# Reading a Helical Groove: Designing a Minibinder for FlgN

The target is FlgN, a flagellar export chaperone from Pseudoalteromonas. The site is a long, mostly helical surface that poses a mixed chemical problem. Greasy residues such as Leu22, Leu49, Val52 and Val107 lie among charged ones such as Glu29, Lys48, Asp59, Arg83 and Lys111. A binder must cover the first group without burying the second unpaired.

Everything here, structures and outcomes alike, comes from computation; no binding has been measured.

Target sequence: MADQTALCLQKLSQQATQLESLLEVLDKELDTLASKSGDGLKDLARTKLTLVNAVQKLDKEIATFGDETLNSSEVASKIASIRKQLELCQHKNEVNAQAARQAQLSVQQMKEILIGTPTSVTYDQGGSVRTSDSGLVRNIKA

The starting design is a 77-residue minibinder with two helices. Helix 1 supplies most of the contacts: binder Ile17, Ile24, Ile30 and Leu34 meet greasy or neutral stretches, while binder Glu21, Lys44 and Arg47 pair with target charges.

Starting design: NDDEGLSPSQKVQKRKIEALEAEIRFYKKIEANLLGIGIAIVKKLLRLAGGKDKDLKEELESLEKQKEELEEDIANM

Structure prediction before any mutation:
Amino acid sequence: MADQTALCLQKLSQQATQLESLLEVLDKELDTLASKSGDGLKDLARTKLTLVNAVQKLDKEIATFGDETLNSSEVASKIASIRKQLELCQHKNEVNAQAARQAQLSVQQMKEILIGTPTSVTYDQGGSVRTSDSGLVRNIKA
Amino acid sequence: NDDEGLSPSQKVQKRKIEALEAEIRFYKKIEANLLGIGIAIVKKLLRLAGGKDKDLKEELESLEKQKEELEEDIANM
């Protein structure tokens, strides 16, 4: 007969290891975002997904233990530690999401410039460009 | 096709934009999964507390709101 508390603690220890690796990936991700190179963001995203999926799988496995096991002193203490690790991951991810959101806004702005080049319908229809800028600048702002 | 009107420099910029959008989208989906895990843990703790932990209730509401907002952001990309 398996010791349910010991089995649950093993799963929680595995989850804590995955969360620590995730914290490292989140730190690397912020450094990459700050460097503005863009190189390696896709590999970091894949590694982050793998770690997040592993944490989620372990969470689902931990959820199958009975309430007496989950309420035991040792398991409850370890869950509190896991929650603190996850809160730190969530905080670091919020910082990285803000940096990525700033990049998203920059990309959207670039798309508007690219789409709004003089091949737009307005110039074809008017035939006269009175005043777009460099010559367009004055027009476009209207 | 859209590339025909672009200079070599503009084609490079277009590919960078597309690559960045793809990375941002994947990043946001990963972030949504993190929020989902946090929600699952807090729901479990709240159930074990008989639904009566005010701090856990507030945290659950905050996480669910953050996840909902993020999913709306992803849907609008």
């Amino acid at each position: 007969m398996a010791d349910q508390t010991a089995l649950c603690l093993q799963k929680l220890s595995q989850q804590a290891t995955q969360l620590e690796s995730l914290l490292e990936v989140l730190d690397k991700e912020l450094d990459t975002l700050a460097s503005k190179s863009g190189d390696g963001l896709k590999d970091l995203a894949r590694t982050k997904l793998t770690l997040v999926n592993a944490v989620q799988k372990l969470d689902k496995e931990i959820a199958t233990f009975g309430d007496e096991t989950l309420n035991s002193s040792e398991v409850a203490s370890k869950i509190a530690s896991i929650r603190k690790q996850l809160e730190l991951c969530q905080h670091k991810n919020e910082v990285n999401a803000q940096a990525a959101r700033q990049a998203q806004l920059s990309v959207q702005q670039m798309k508007e410039i690219l789409i709004g080049t003089p091949t737009s319908v307005t110039y074809d229809q008017g035939g006269s460009v009175r005043t777009s800028d460099s010559g367009l600048v004055r027009n476009i702002k209207a | 096709n859209d590339d025909e009107g672009l200079s070599p420099s503009q084609k490079v910029q277009k590919r960078k934009i597309e690559a960045l959008e793809a990375e941002i989208r994947f990043y946001k989906k990963i972030e949504a999964n993190l929020l989902g895990i946090g929600i699952a843990i807090v729901k479990k703790l709240l159930r074990l507390a008989g639904g009566k932990d005010k701090d856990l209730k507030e945290e659950l509401e905050s996480l669910e709101k953050q996840k909902e907002e993020l999913e709306e952001d992803i849907a609008n990309m």

Each design below is compared with the current lead, which changes only when a design is carried forward.

## 1. Y27R/I41T

Problem: Binder Tyr27 and Ile41 both sit on helix 1 facing the target. What happens if the ring becomes a long positive chain and Ile41 becomes a smaller, more polar Thr?

Solution: The design scores about level with the current lead, which stays. Tyr27 touches target Glu29, Asn96, Ala97 and Ala100, and its side chain hydrogen-bonds to the backbone of Asn93 and Ala97. Arg27 loses those hydrogen bonds but forms a salt bridge with Glu29, though it also sits near the like-charged Lys48. Thr41 rests on Arg83 and Leu86. Gains and losses may roughly cancel.

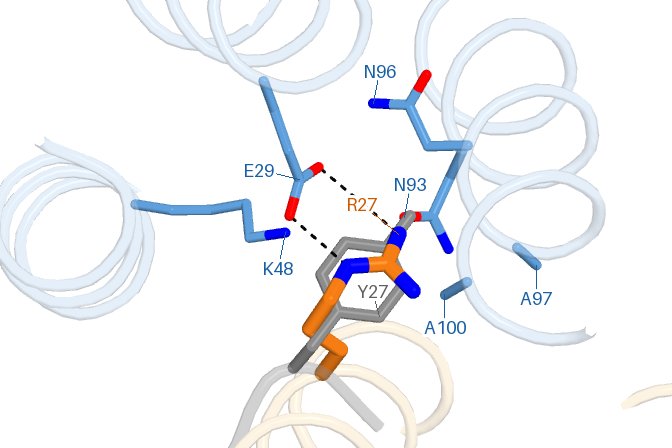
Y27R in close-up, with the old side chain gray, the new one orange, and target residues Glu29, Lys48, Asn93, Asn96, Ala97 and Ala100 blue. Dashes in these pictures mark polar contacts in a single prediction; only those that persist from model to model count as bonds in the text.

## 2. L20K

Problem: Binder Leu20, on helix 1, lies against target Val107. Can a charged Lys take its place?

Solution: Yes: this swap outperforms the lead in silico and becomes the current lead. Lys20 still rests against Val107, so the contact itself hardly explains the gain. Perhaps the long chain covers the valine while its charge stays in water.

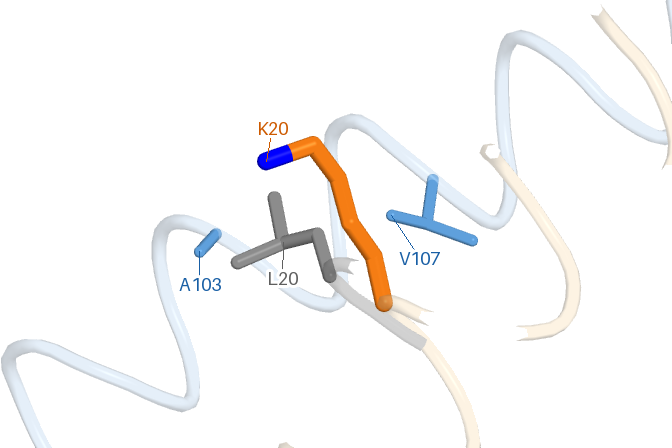
L20K in close-up, with target residues Ala103 and Val107.

## 3. F26L/I37V

Problem: Two greasy side chains on binder helix 1 are trimmed, Phe26 to Leu and Ile37 to Val. Does the interface tolerate the lost bulk?

Solution: The pair is predicted to diminish binding, and the current lead stays. Phe26 touches target Ala45 and Leu49; Leu26 keeps only Ala45. Val37 holds the same neighbors as Ile37: Val55, Gln56 and Leu86. The smaller residue at 26 may leave Leu49 less well covered, but the swaps are not tested apart.

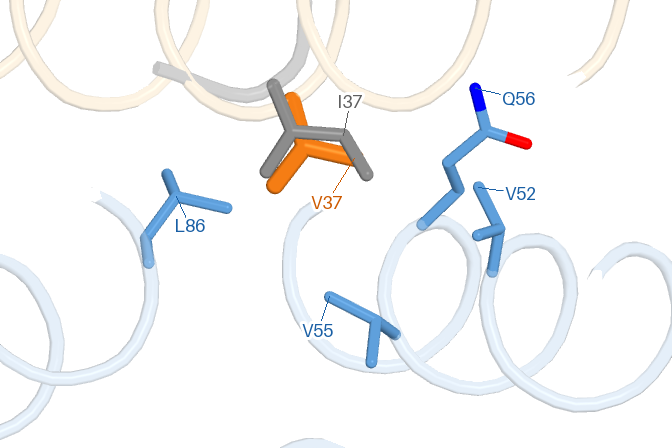
I37V in close-up, with target residues Val52, Val55, Gln56 and Leu86.

## 4. D2S/E31S/L45F/S62A

Problem: Glu31 and Leu45 sit at the interface on binder helix 1, while Asp2 and Ser62 have no steady target contact. What do a small polar residue at 31 and an aromatic ring at 45 do, alongside the two outlying swaps?

Solution: Together they are predicted to boost binding, and all four are carried forward in the new lead. Glu31 lies near target Glu94, a like charge. Ser31 instead hydrogen-bonds to Lys48 and Asn93, and its backbone also bonds to Asn93. Phe45 keeps Leu45's neighbors, Ile79 and Arg83. Relief of the repulsion at 31 is a plausible contributor, though no single swap can claim the gain.

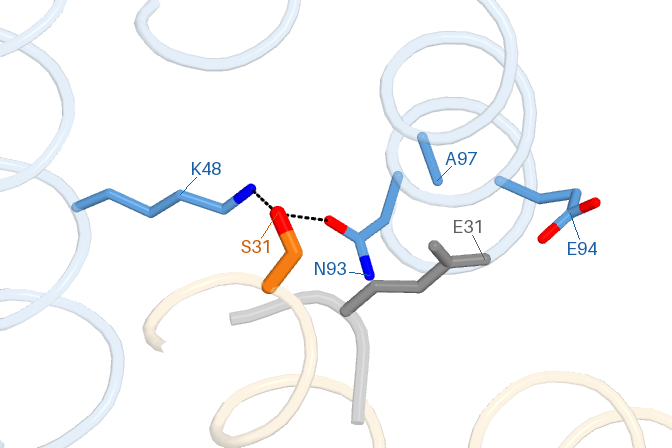
E31S in close-up, with target residues Lys48, Asn93, Glu94 and Ala97.

## 5. S31T/L34P/F45L/Q66E

Problem: Three swaps fall on binder helix 1, including a proline at 34, and one on helix 2, where Gln66 becomes Glu. Can the helix accept them?

Solution: The design scores far below the current lead, which stays, and the binder takes up a different pose. Leu34 had covered target Leu22, Val52, Gln90 and Asn93; Pro34 touches Ala97. Thr31 loses the hydrogen bonds to Lys48 and Asn93, and Leu45 moves to Leu86, Glu87 and Gln90. Glu66 does gain a salt bridge with Arg101. Since proline disrupts helices, it is a likely culprit, but not an isolated one.

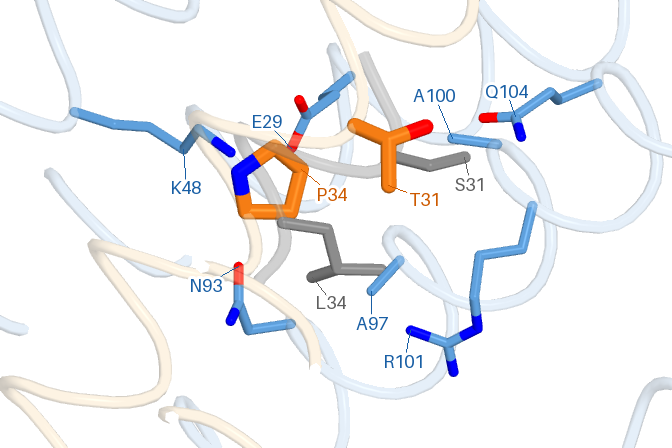
S31T and L34P in close-up, the old binder laid onto the new pose, with target residues Glu29, Lys48, Asn93, Ala97, Ala100, Arg101 and Gln104.

## 6. N33F/L34S/F45D/M77T

Problem: On binder helix 1, Asn33 turns aromatic while its greasy neighbor Leu34 becomes Ser and Phe45 becomes Asp. At the tail, Met77 becomes Thr. Does moving the grease along by one residue work?

Solution: This one underperforms in silico, so the current lead stays. Phe33 gains target Leu49, but Ser34 keeps only Val52 of Leu34's four neighbors. Asp45 trades contact with Ile79 for a salt bridge with Arg83, and Thr77 still touches Gln104. The new ring may not repay the greasy cover lost at 34 and 45.

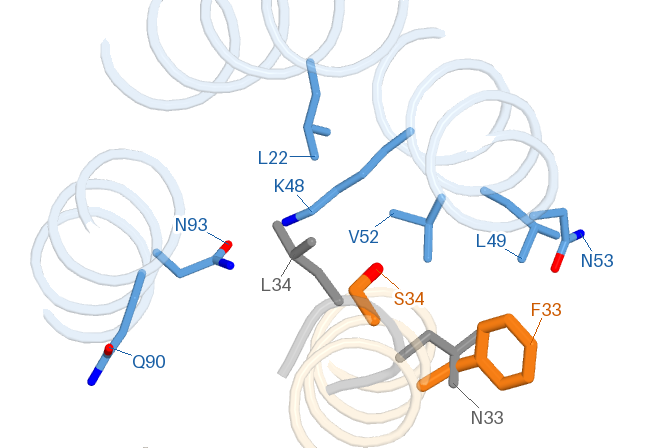
N33F and L34S in close-up, with target residues Leu22, Lys48, Leu49, Val52, Asn53, Gln90 and Asn93.

## 7. I17F/G38S/I41R/F45Y

Problem: All four swaps line binder helix 1, and each enlarges a side chain. Is there room for more?

Solution: The larger set scores below the current lead, which is kept. Phe17 reaches more of the target than Ile17 did, adding Val107, Leu114 and Ile115 to Met110 and Lys111. Arg41 forms a salt bridge with Asp59, but binder Lys44 loses its own to that same residue. Tyr45 keeps Phe45's contacts, and Ser38, like Gly38, makes little contact. One acid shared by two bases may explain part of the drop; more contact at 17 does not rescue it.

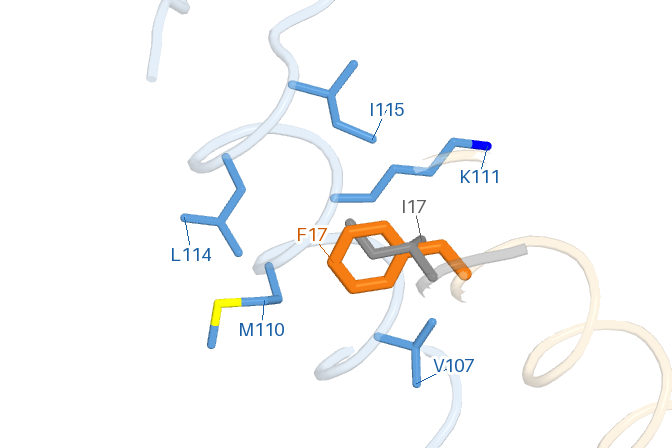
I17F in close-up, with target residues Val107, Met110, Lys111, Leu114 and Ile115.

## 8. I30N

Problem: Binder Ile30, midway along helix 1, rests on target Lys48 and Leu49. What if it becomes polar Asn?

Solution: Alone, the swap is predicted to diminish binding, and the lead does not change. Asn30 has only slight contact with Ala45 and Lys48, and Leu49 is no longer covered. The likely reason is simple: a short polar side chain is a poor partner for a greasy surface.

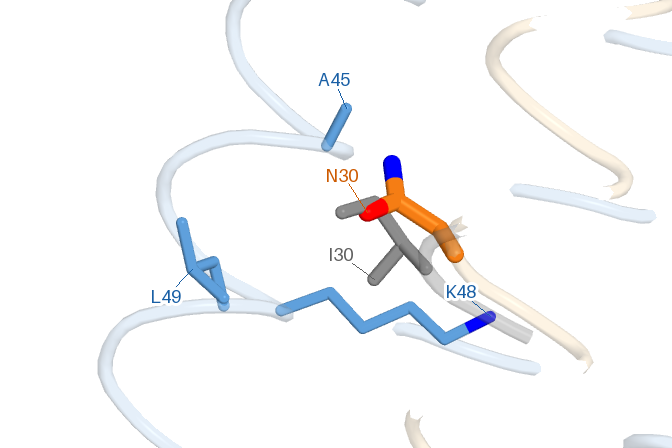
I30N in close-up, with target residues Ala45, Lys48 and Leu49.

## 9. G5L/S31L/D55H/M77Y

Problem: Ser31 on binder helix 1 becomes greasy Leu, Asp55 on helix 2 becomes His, and the two ends change at Gly5 and Met77. Would grease serve better than polarity at 31?

Solution: The design falls far below the current lead, which remains. Leu31 touches target Asn93, Asn96 and Ala97 and keeps the backbone hydrogen bond to Asn93, but loses the side-chain bonds to Lys48 and Asn93. His55 gains hydrogen bonds to Arg83 and Glu87, Tyr77 keeps Gln104, and Leu5 finds no steady partner. Leaving polar Lys48 and Asn93 unsatisfied may be costly, though the four swaps are not separated.

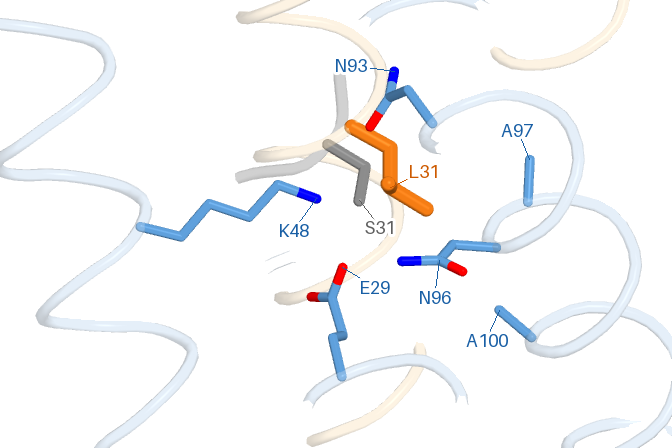
S31L in close-up, with target residues Glu29, Lys48, Asn93, Asn96, Ala97 and Ala100.

## 10. Y27N

Problem: In the current lead, binder Tyr27 hydrogen-bonds to target Glu29 and touches Leu33, Leu41 and Ala100. Can the much smaller Asn stand in?

Solution: Predicted binding drops sharply, the pose shifts, and the current lead stays. Asn27 hydrogen-bonds to Lys48 and touches Ala97, but gives up Glu29, both leucines and Ala100. Its side chain is probably too small to fill the ring's place.

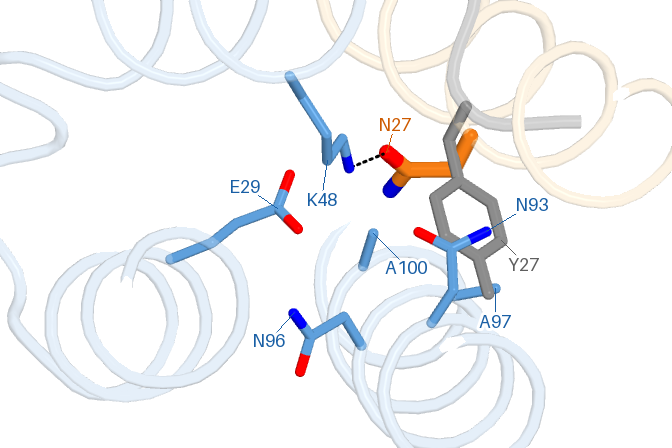
Y27N in close-up, the old binder laid onto the new pose, with target residues Glu29, Lys48, Asn93, Asn96, Ala97 and Ala100.

## 11. N33K/I37V

Problem: Binder Asn33 makes only slight contact with target Leu49 and Val52. What if it becomes a long Lys, while Ile37, one turn further along helix 1, is trimmed to Val?

Solution: The pair scores above the lead and replaces it, carrying both swaps forward. Lys33 lies against Val52 and hydrogen-bonds to Asn53. Val37 keeps Gln56 but lets go of Val52. Lys33's added reach is a reasonable explanation, but the two swaps are only seen together.

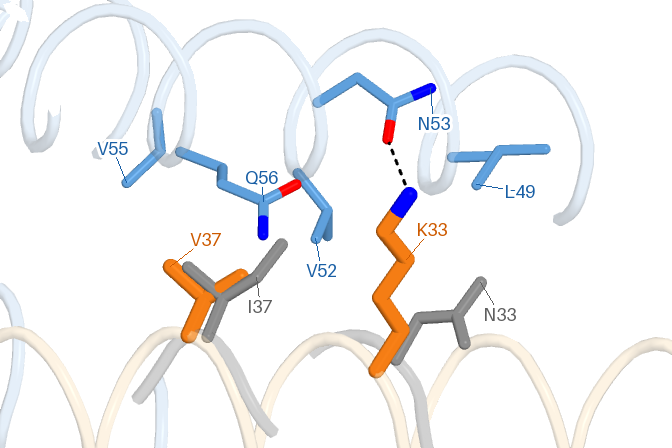
N33K and I37V in close-up, with target residues Leu49, Val52, Asn53, Val55 and Gln56.

## 12. N1E/E21Q/L34E/G38E

Problem: Binder Leu34 and Gly38 on helix 1 both become Glu, Glu21 loses its charge as Gln, and Asn1 at the tip becomes Glu. Can acid replace grease at 34?

Solution: Predicted binding is essentially unchanged, so the lead holds. Glu34 still touches target Leu22 and Val52, and adds a salt bridge with Lys48 and a hydrogen bond to Asn93. Meanwhile Ser31 loses its bonds to Asn93, and Gln21 swaps a salt bridge with Lys111 for a hydrogen bond to Gln108. Glu38 gains Leu86, while Glu1 only grazes Lys111. The new pairing with Lys48 may offset what is lost.

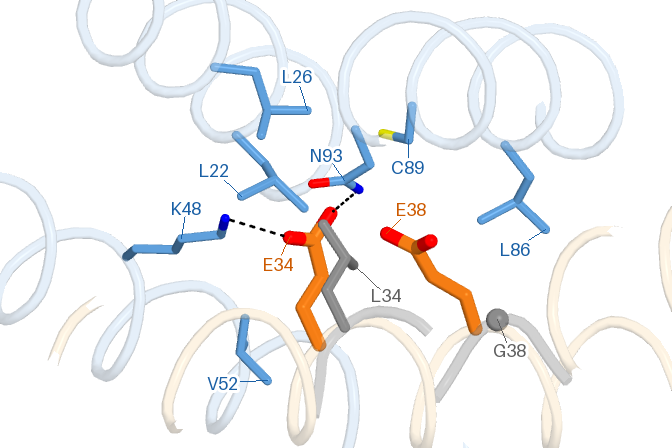
L34E and G38E in close-up, with target residues Leu22, Leu26, Lys48, Val52, Leu86, Cys89 and Asn93.

## 13. S2F

Problem: Binder Ser2 lies in the loose leading end, away from the target. Does a large ring there find a partner?

Solution: It makes no real difference in silico, and the lead is retained. Neither Ser2 nor Phe2 has a steady target contact, which fits the flat result.

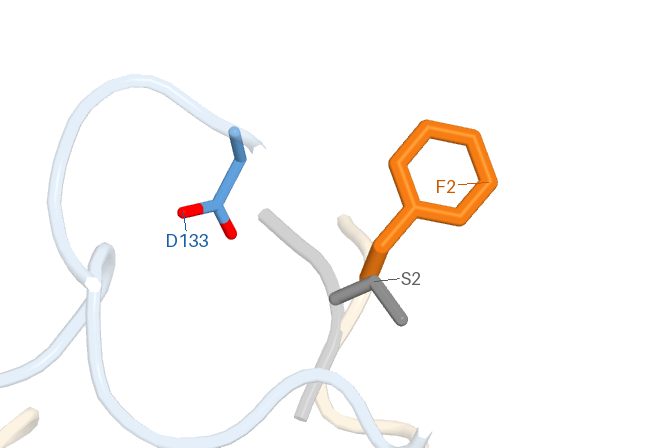
S2F in close-up, with target residue Asp133.

## 14. Y27G/K28W

Problem: On binder helix 1, Tyr27 is stripped to Gly while its neighbor Lys28 becomes Trp. Can one ring cover for another?

Solution: The design comes out even with the current lead, which stays. Gly27 gives up nearly all of Tyr27's contacts. Trp28 touches target Ala97, Ala100, Arg101 and Gln104, and its side chain hydrogen-bonds to the backbone of Ala97. The new aromatic surface may compensate for the missing one.

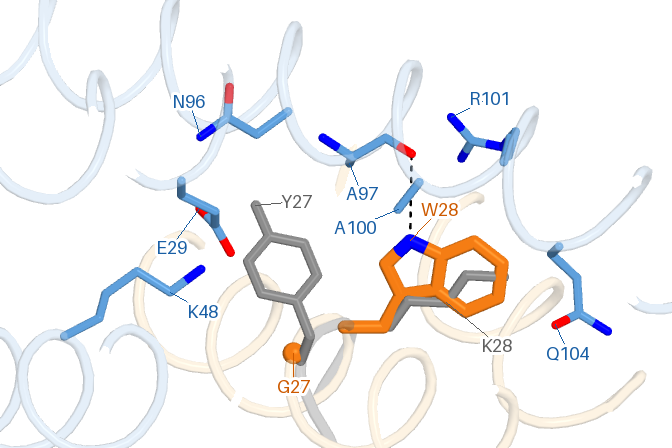
Y27G and K28W in close-up, with target residues Glu29, Lys48, Asn96, Ala97, Ala100, Arg101 and Gln104.

## 15. D73N

Problem: Binder Asp73, late in helix 2, sits at the margin near target Arg101. Does its charge matter?

Solution: Apparently little: the swap ranks level with the lead, which is unchanged. Asn73 touches Arg101 somewhat more than Asp73 did, but gives up the opposite charge.

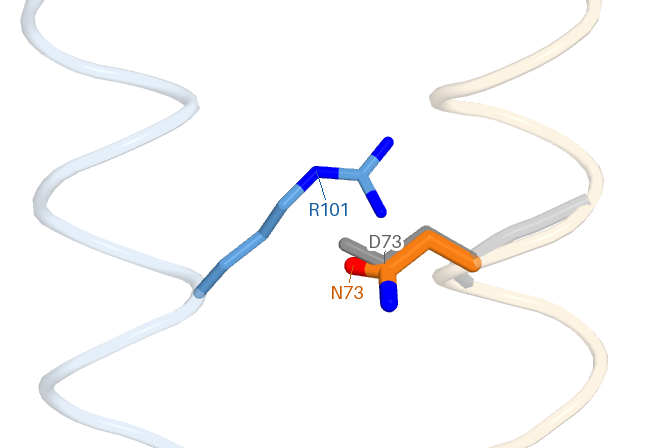
D73N in close-up, with target residue Arg101.

## 16. Q10Y/I17S/I24L/I30W

Problem: Four contact positions on binder helix 1 change together. Gln10 and Ile30 gain rings, Ile24 becomes Leu, and Ile17 shrinks to polar Ser. How does the helix fare?

Solution: It underperforms badly in silico, and the current lead stays. Ser17 nearly loses target Met110 and Lys111. Tyr10 keeps Leu114, Leu24 keeps Ala103 and Gln104 and adds Ala100, and Trp30 keeps Lys48 and Leu49 but not Ala45. Hydrogen bonds from Tyr27 to Glu29 and from Ser31 to Lys48 also vanish. Lost grease at 17 and excess bulk at 30 are both possible causes.

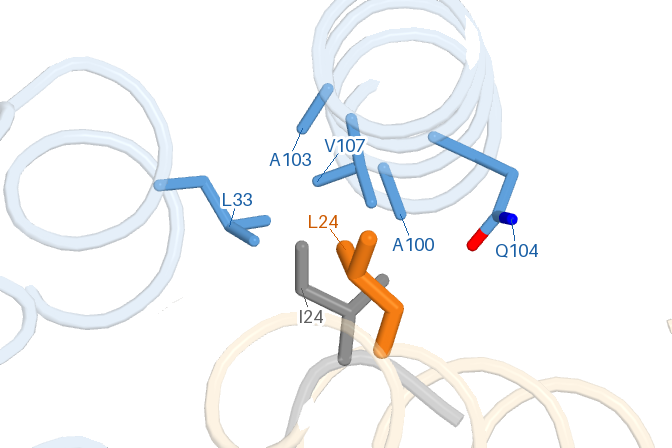
I24L in close-up, with target residues Leu33, Ala100, Ala103, Gln104 and Val107.

## 17. K33H/L34S/I41N/L56S

Problem: Lys33, Leu34 and Ile41 on binder helix 1 become His, Ser and Asn, and Leu56 on helix 2 becomes Ser. Can hydrogen bonds replace greasy contact?

Solution: The set scores far below the current lead, which is kept, and the pose shifts. His33 still bonds to target Asn53, Ser34 to Asn93, Asn41 to Asp59 and Ser56 to Arg83. But Ser34 no longer covers Leu22 or Val52. Small polar groups probably cannot make up for that much lost grease, though the share of each swap is unknown.

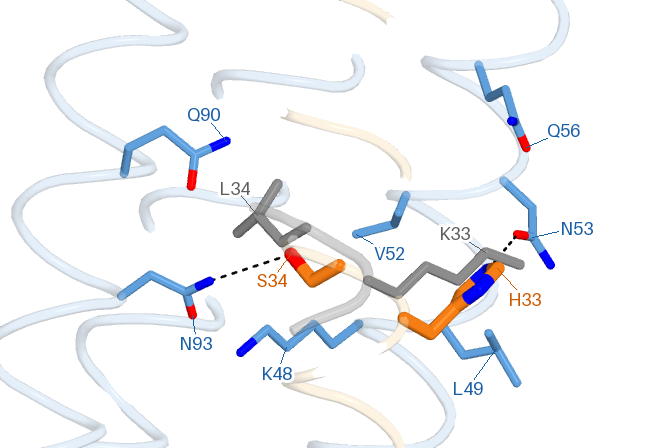
K33H and L34S in close-up, with target residues Lys48, Leu49, Val52, Asn53, Gln90 and Asn93.

## The best design

The overall best is the lead set by N33K/I37V, which also carries L20K and D2S/E31S/L45F/S62A. It is predicted to bind far better than the starting design, and its modelled interface is confident.

Final design: NSDEGLSPSQKVQKRKIEAKEAEIRFYKKISAKLLGVGIAIVKKFLRLAGGKDKDLKEELEALEKQKEELEEDIANM

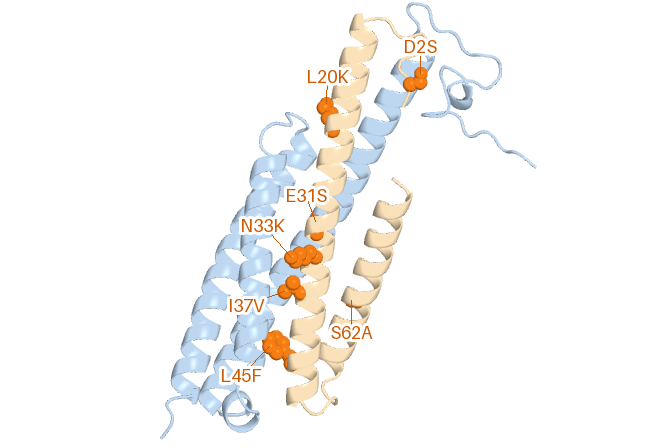
The whole final complex, with the target pale blue, the binder pale orange, and side chains that differ from the start shown as orange spheres.

## What this target wants from a binder

The predictions favor a helix 1 that keeps grease at its center and places polar groups where the target can answer them.

The clearest lessons come from swaps tested alone. Position 30 wants a greasy side chain over target Leu49: Asn hurts, and Trp appears only in a failed set. Position 20 favors Lys beside Val107. Position 27 does not accept Asn, yet Arg holds level alongside I41T, and Gly does so with Trp28 next door, so the need is for substantial contact in that area rather than for Tyr itself.

Other lessons are tentative, because edits came together. Ser at 31 suits Lys48 and Asn93, while Glu, Thr and Leu all belong to weaker designs. Lys at 33 looks better than Asn, Phe or His. Leu34 covers Leu22 and Val52; Ser and Pro there come with losses, whereas Glu, able to pair with Lys48, holds level. Phe at 45 and Ile at 17 are the safest choices seen. Val37 appears in both a losing and a winning pair, so it settles nothing by itself.

What to avoid, on these predictions: proline within helix 1, small polar residues in place of central grease, and a second positive charge competing for Asp59. Swaps at position 2 or 73 are expected to change little.